The starting design was a nanobody whose three binding loops, CDR1 to CDR3, rested against a largely helical face of a bacterial PIN domain-containing protein.

Target sequence: MVLVDTNVLIDVLEDDPQWAEWSVTRLRQLSAAHELAINPIVYAELSLAFEQVEELETVVSDLQLRFMEIPRAALFLAGKAFMRYRRKGGMKHNVLPDFFIGAHAAVAELPLLTRDTRRYRTYFPTVHVISPDA

Starting nanobody: QLQLVESGGGLVQAGGSMRLSCAASGSISTHVMGWHRQAPGKQRELVAAIGILSTKYDDSVKGRFTISRDNTKNTVYLQMNSLKVEDTAVYYCARINRIRSRPDYWGQGTQVTVSS

A model of the two together, with the target as the first chain:
Amino acid sequence: MVLVDTNVLIDVLEDDPQWAEWSVTRLRQLSAAHELAINPIVYAELSLAFEQVEELETVVSDLQLRFMEIPRAALFLAGKAFMRYRRKGGMKHNVLPDFFIGAHAAVAELPLLTRDTRRYRTYFPTVHVISPDA
Amino acid sequence: QLQLVESGGGLVQAGGSMRLSCAASGSISTHVMGWHRQAPGKQRELVAAIGILSTKYDDSVKGRFTISRDNTKNTVYLQMNSLKVEDTAVYYCARINRIRSRPDYWGQGTQVTVSS
């Protein structure tokens, strides 16, 4: 099972001229051997692109995305990771989506497909991150 | 501006086979593509769609029609087998907007006529 970050899916939905082909290729490759999953945070971020929930559900179905709830242990870890972020000089006042997504991947021992790796590698170093990394 | 051009239509006897092609003027590799048909006096309806990870078929064509794509040629295909008189229609290629789940570009159509 692979957890898919919002940025990968948005690249595809918006036909991003730089990243859509990479995101599509990786989704196809990973789906051949694994189930692809999203969590409630990714779902909520995707909702910004749609007027109706049925439209988002069509995309979830078409991409064969499994919806996974976030375990309580991951929610707790997200809070702790955010405290480390604040202690290192982070300026945000609310727990960022990346902390929920990274903590879910860490606790559930899921590979994470994403284009933006910096926070995940810093705060969730045990997570196997699948990325374009140059 | 994307252009879609259908070909391969014509006259065929019931029980026969036909392959439709849709050539796109630009890349389709990251898009959902579909075949729609419009029978005389009826509304245009989705027949088959091909996305990144999935295909969908109208129940009336499942097991008889196969949608496929060649992304290197920017071409979508519809293989139609075991054709019935009821399959007679103008067939249109479309690019389906995945946010709205609706076509945003259409071809001009190709006629398929199935005779008994």
């Amino acid at each position: 099972m692979v957890l898919v970050d919002t940025n990968v899916l948005i690249d595809v939905l918006e036909d991003d001229p730089q990243w859509a082909e990479w995101s599509v290729t990786r989704l196809r490759q990973l789906s051949a051997a694994h189930e692809l999953a999203i969590n409630p945070i990714v779902y909520a971020e995707l909702s910004l692109a749609f007027e109706q929930v049925e439209e988002l559900e069509t995309v979830v179905s078409d991409l064969q995305l499994r919806f996974m709830e976030i375990p309580r242990a991951a929610l707790f870890l997200a809070g702790k990771a955010f405290m480390r972020y604040r202690r290192k000089g982070g300026m945000k006042h609310n727990v960022l989506p990346d902390f929920f997504i990274g903590a879910h991947a860490a606790v559930a021992e899921l590979p994470l497909l994403t284009r933006d790796t910096r926070r995940y590698r810093t705060y969730f170093p045990t997570v196997h991150v699948i990325s374009p990394d140059a | 501006q994307l252009q879609l051009v259908e070909s391969g239509g014509g006259l065929v006897q019931a029980g026969g086979s036909m392959r439709l092609s849709c050539a796109a003027s630009g890349s389709i590799s990251t898009h959902v593509m579909g075949w729609h048909r419009q029978a005389p006096g009826k509304q245009r309806e989705l027949v088959a769609a091909i996305g990144i990870l999935s295909t969908k078929y109208d129940d009336s064509v499942k097991g008889r029609f196969t949608i496929s794509r060649d992304n290197t040629k920017n071409t979508v295909y519809l293989q139609m087998n075991s054709l019935k008189v009821e399959d007679t229609a103008v067939y249109y290629c479309a690019r389906i907007n995945r946010i709205r789940s609706r076509p945003d570009y259409w071809g001009q159509g190709t006629q398929v006529t199935v005779s008994s």

Residues are numbered sequentially along each chain, not by an antibody scheme. In CDR1, Thr30 and His31 hydrogen-bonded to the target's Asp15. In CDR2, Ile52 lay against target Val24, Arg28 and Leu63, with Leu53 beside it. In CDR3, Arg98 met target Leu13, Ile99 met Phe50, and Arg100 formed salt bridges with Glu51 and Glu55.

Each variant was built on the template, meaning the best design so far. All structures and outcomes here were computed predictions, not laboratory measurements.

S29E+G51E left predicted binding essentially unchanged. Both glutamates landed near like charges, Glu29 by target Glu21 and Glu51 against target Asp62. Ile99 gained a contact with target Ala49, while several others lapsed, including Leu53's backbone hydrogen bond to target Gln64.

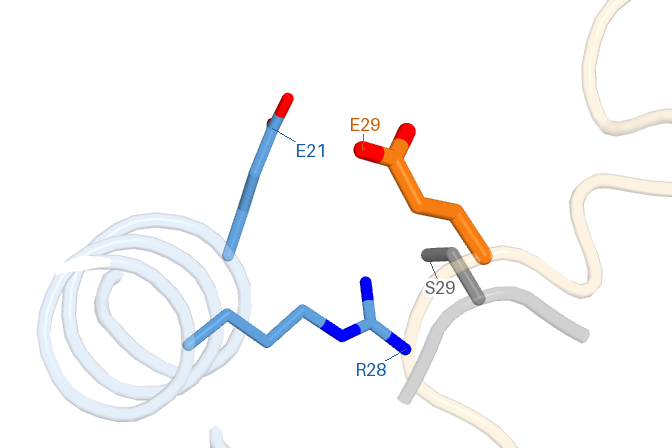
S29E beside target Glu21 and Arg28, with the old side chain gray, the new one orange and target residues blue. In every panel, a dashed line is a polar contact in that particular model; the discussion ignores those that don't recur across predictions.

L53Q+R100K was a far poorer predicted binder. Leu53 had nestled against target Arg28, Ser31 and Leu63, and Arg100 had paired with two glutamates. The variant could not be placed reliably on the target, so no new contacts explained the drop, though losing a hydrophobic anchor at 53 was a plausible cause.

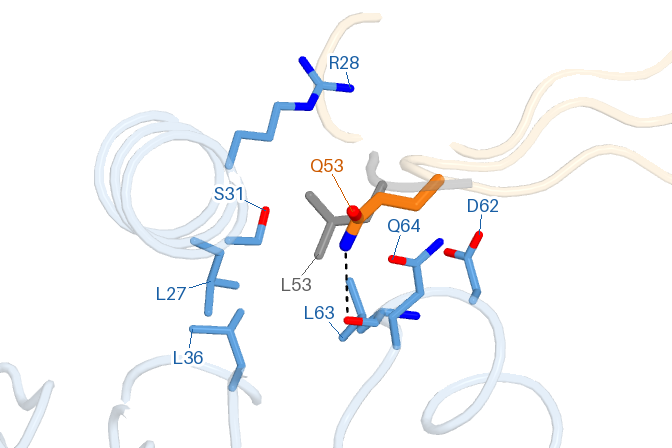
L53Q among target residues including Arg28, Ser31 and Leu63.

For H31N+K56T, the predicted effect was neutral. Asn31 preserved histidine's hydrogen bond to target Asp15, and neither residue at binder position 56 engaged the target consistently. Arg100 lost its salt bridge to target Glu51, while Ser54 gained a hydrogen bond to target Asp62.

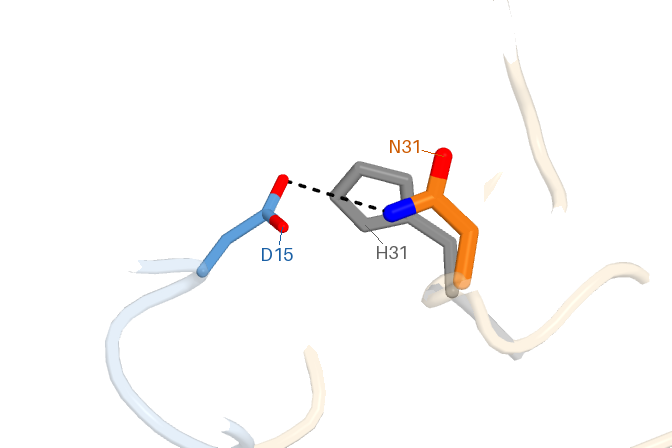
H31N beside target Asp15.

S29Y+I52L was predicted to boost binding and became the template. Ser29 had offered only a backbone hydrogen bond to target Arg28. Tyr29 kept it, spread its ring over Glu21, Val24, Thr25 and Arg28 of the target helix, and hydrogen-bonded to Thr25. Leu52 traded packing against target Arg28 for a backbone hydrogen bond to Asp62. Covering more helix probably helped, but either swap could have contributed.

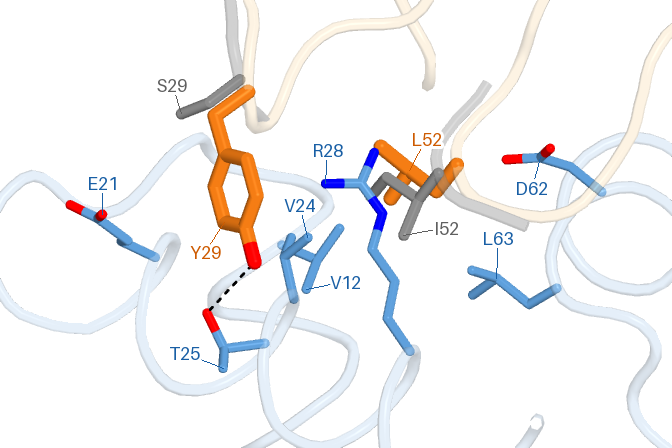
I52L and S29Y with target residues including Val24, Thr25, Arg28 and Leu63.

Y29S+R98M was about as likely to bind as the template, by the model, and was not kept. Ser29 gave up the ring's packing but hydrogen-bonded to target Glu21. Met98 lost arginine's contacts with target Val12, stayed on Leu13 and reached Leu63. A loss in one loop may have offset a gain in the other.

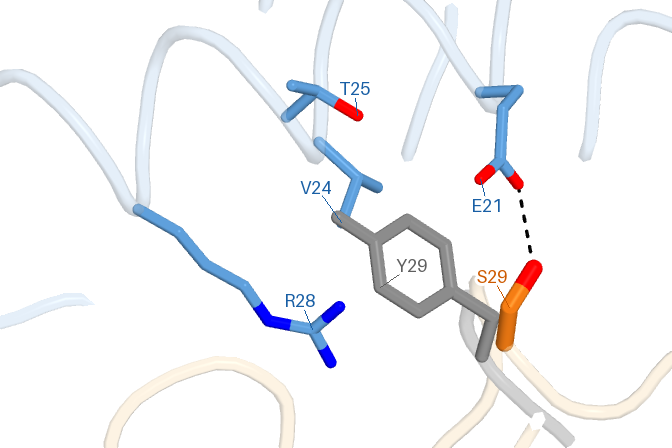
Y29S beside target Glu21, Val24, Thr25 and Arg28.

Y29D+R98V was predicted to diminish binding sharply. Asp29 formed a salt bridge with target Arg28 but surrendered tyrosine's packing, and Val98 touched only target Leu13. CDR2 also lost backbone hydrogen bonds to target Asp62 and Gln64. New charge pairing apparently could not compensate for two shortened side chains.

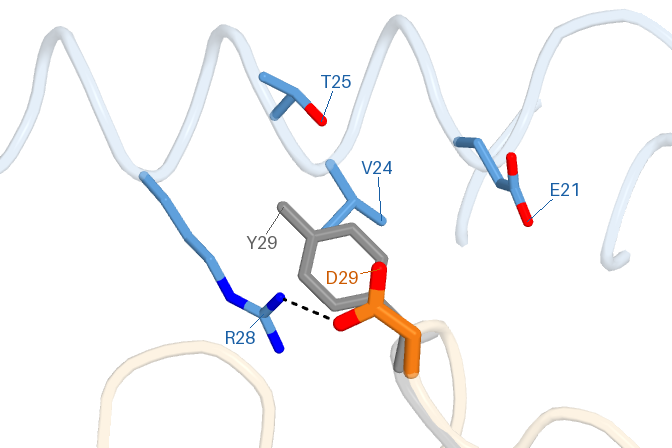
Y29D beside target Glu21, Val24, Thr25 and Arg28.

H31M+L52I was a better predicted binder and took over as template, retaining Tyr29. The contacts did not explain the gain. Met31 lost histidine's hydrogen bond to target Asp15 and found no lasting partner, while the restored Ile52 stayed on target Val24 and Leu63 without the backbone bond to Asp62.

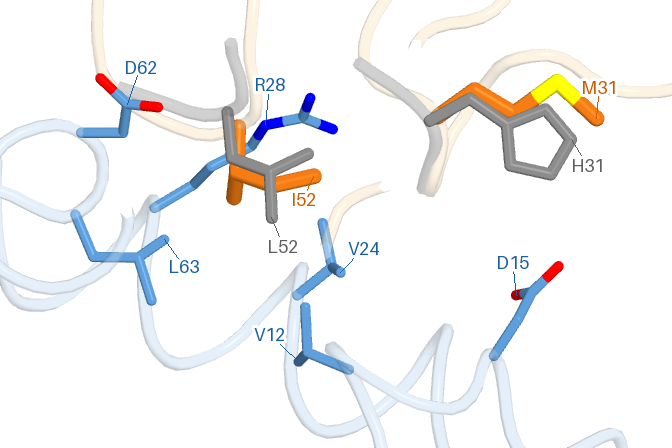
L52I and H31M with target residues including Asp15, Val24 and Leu63.

The predicted effect of S27M+I52V was strongly negative. Met27 merely grazed target Glu21, where serine had made no stable contact. Val52, one carbon smaller than isoleucine, touched target Val24 and Arg28 but no longer Leu63. This suggested that position 52 needed enough length to span the hydrophobic patch, although Met27 could have shared the blame.

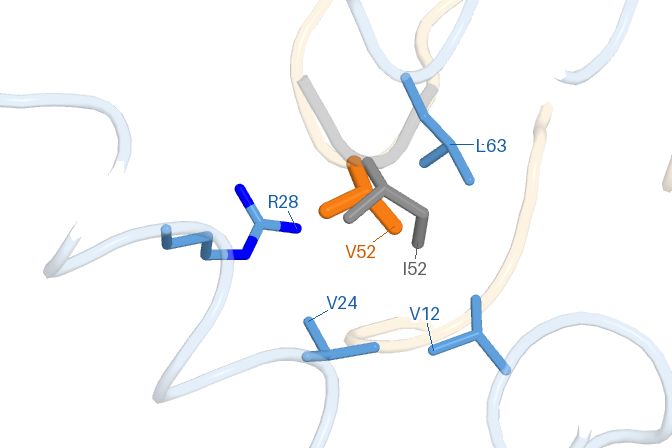
I52V among target Val12, Val24, Arg28 and Leu63.

R98L+I99L made little difference to predicted binding, and the template stood. Leu98 held target Leu13 but lost arginine's hydrogen bond to the Val12 backbone and its salt bridge with Asp15. Leu99 extended from target Phe50 to Leu13 and Ala49, so added nonpolar packing may have balanced the polar losses.

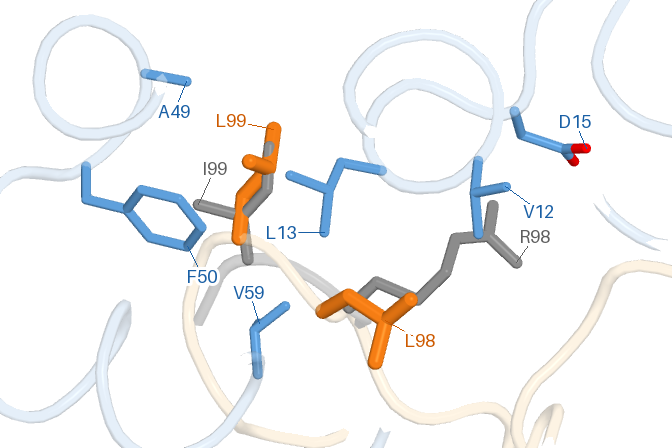
I99L and R98L with target residues including Leu13, Asp15, Ala49 and Phe50.

By the model, L53Y+R98F was much less likely to bind. Leu53 had fitted against target Arg28, Ser31 and Leu63, and Arg98 against Val12, Leu13 and Asp15. With aromatic rings at both positions, no trustworthy arrangement of the complex emerged. Crowding was one possibility, but there were no contacts to confirm it.

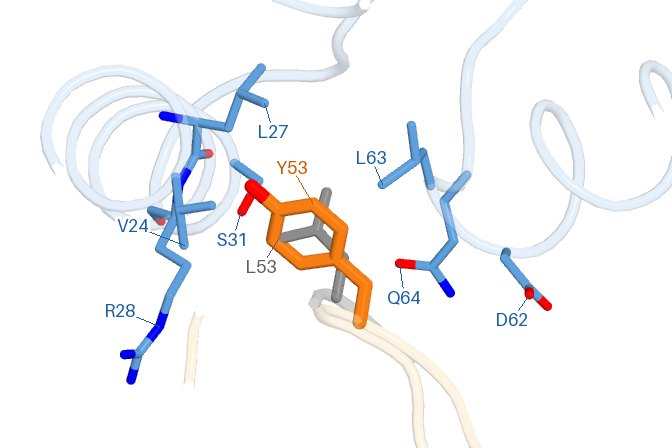
L53Y among target residues including Arg28, Ser31 and Leu63.

S54G+R98M had a positive predicted effect, and both swaps entered the template. Gly54 gave up serine's contacts with target Asp62. Met98 exchanged arginine's polar bonds for a fit against target Val12, Leu13 and Leu63, a hydrophobic cluster suited to a flexible, uncharged chain. The binder's Arg95 took over the salt bridge to target Asp15, and Ile52 reached target Val12. Methionine offered a persuasive explanation, but its share could not be separated from glycine's.

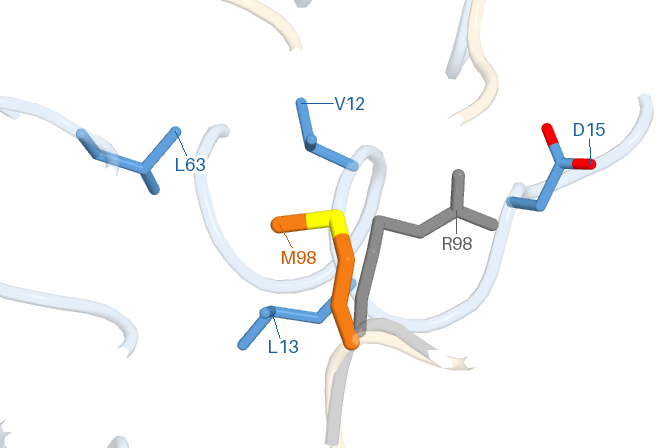
R98M among target Val12, Leu13, Asp15 and Leu63.

L53T+I99V was a poorer predicted binder. Thr53 touched target Leu27 and Ser31 and hydrogen-bonded to the Leu63 backbone, but lacked leucine's packing against Arg28 and Leu63. Val99 fell short of target Ala49, and Arg95 lost its salt bridge. The smaller side chains seemed to fill their sites less well.

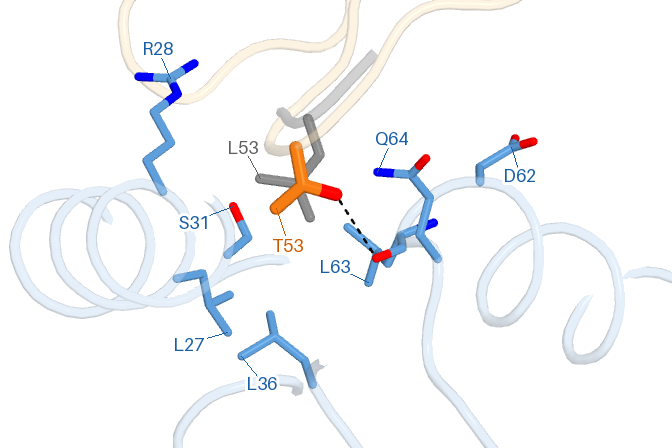
L53T among target residues including Leu27, Arg28, Ser31 and Leu63.

M98I+R100F was predicted to diminish binding greatly. Ile98 kept only target Leu13 of methionine's partners, and Ile99 slipped off target Ala49. Arg100 had by now only brushed the target, and Phe100 found no firm contact. The shorter reach of the branched residue at 98 was a likely factor, though it was not tested alone.

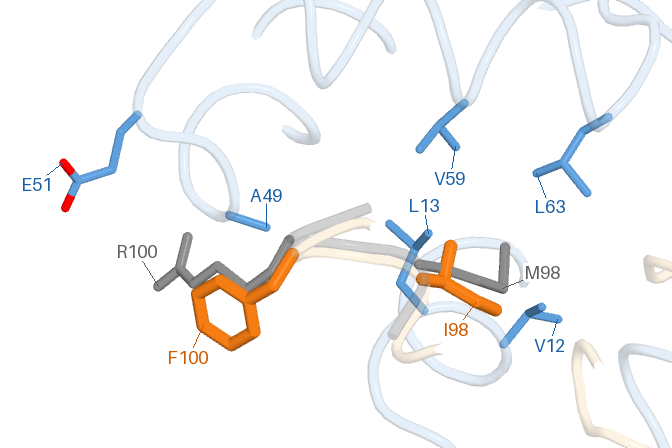
M98I and R100F with target residues including Val12, Leu13, Glu51 and Leu63.

With M31Y+K56Y, the predicted effect was negative. Tyr31, like methionine, only skimmed target Asp15. Lys56 formed a salt bridge with target Asp62 in this template, and Tyr56 offered nothing in its place, which may have accounted for the decline.

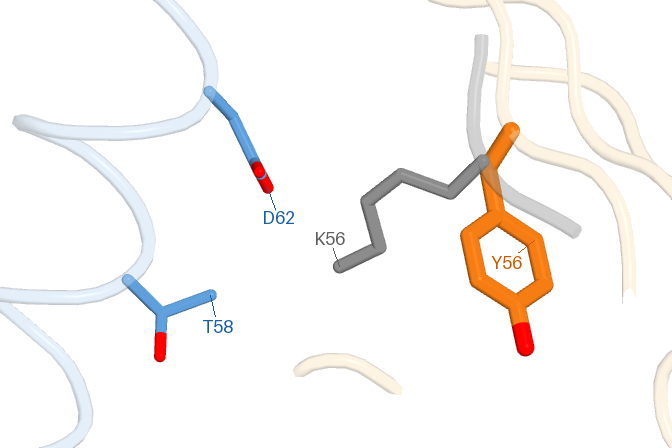
K56Y beside target Thr58 and Asp62.

Y29S+N97G made binding far less likely, by the model. Ser29 again traded the ring's packing for a hydrogen bond to target Glu21, while CDR2 lost its contact with target Val12 and its backbone bond to Gln64. Neither residue at binder position 97 held the target steadily. Y29S had been tolerated when paired with R98M, so perhaps no fresh gain offset it here, or perhaps glycine loosened CDR3.

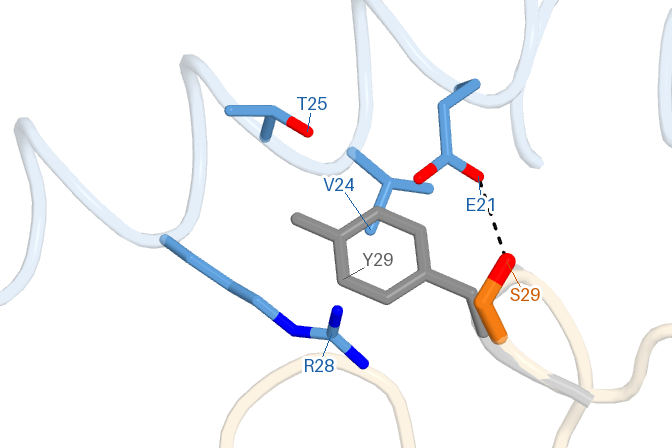
Y29S beside target Glu21, Val24, Thr25 and Arg28.

The best design overall carried S29Y+H31M+S54G+R98M. It was a far better predicted binder than the start, with a confidently modelled interface.

Final nanobody: QLQLVESGGGLVQAGGSMRLSCAASGSIYTMVMGWHRQAPGKQRELVAAIGILGTKYDDSVKGRFTISRDNTKNTVYLQMNSLKVEDTAVYYCARINMIRSRPDYWGQGTQVTVSS

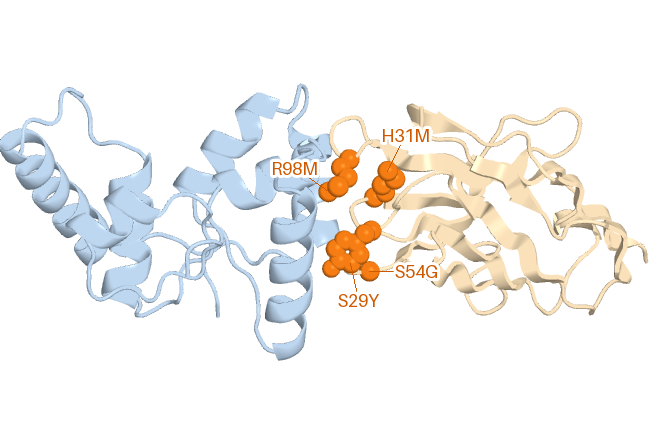
The final complex, with the target pale blue, the binder pale orange and side chains that differ from the start as orange spheres.

For this target, the predictions favored hydrophobic side chains with enough reach, edged by polar partners. On the binder, that meant tyrosine at 29 along the target helix around Val24, isoleucine or leucine at 52 spanning target Val24 and Leu63, and leucine at 53. In CDR3 it meant flexible methionine at 98 against target Val12, Leu13 and Leu63, and isoleucine or leucine at 99 against Phe50. Around this core, the binder's Thr30 and Arg95 engaged target Asp15, and its Lys56 paired with target Asp62.

Because swaps came in pairs, the cautions remained inferences. The predictions disfavored variants with smaller residues at 52, 53 or 99, polar or aromatic replacements for Leu53, valine, isoleucine or phenylalanine at 98, or no Lys56 once its salt bridge had formed. Giving up Tyr29 was tolerated only when Met98 arrived with the change.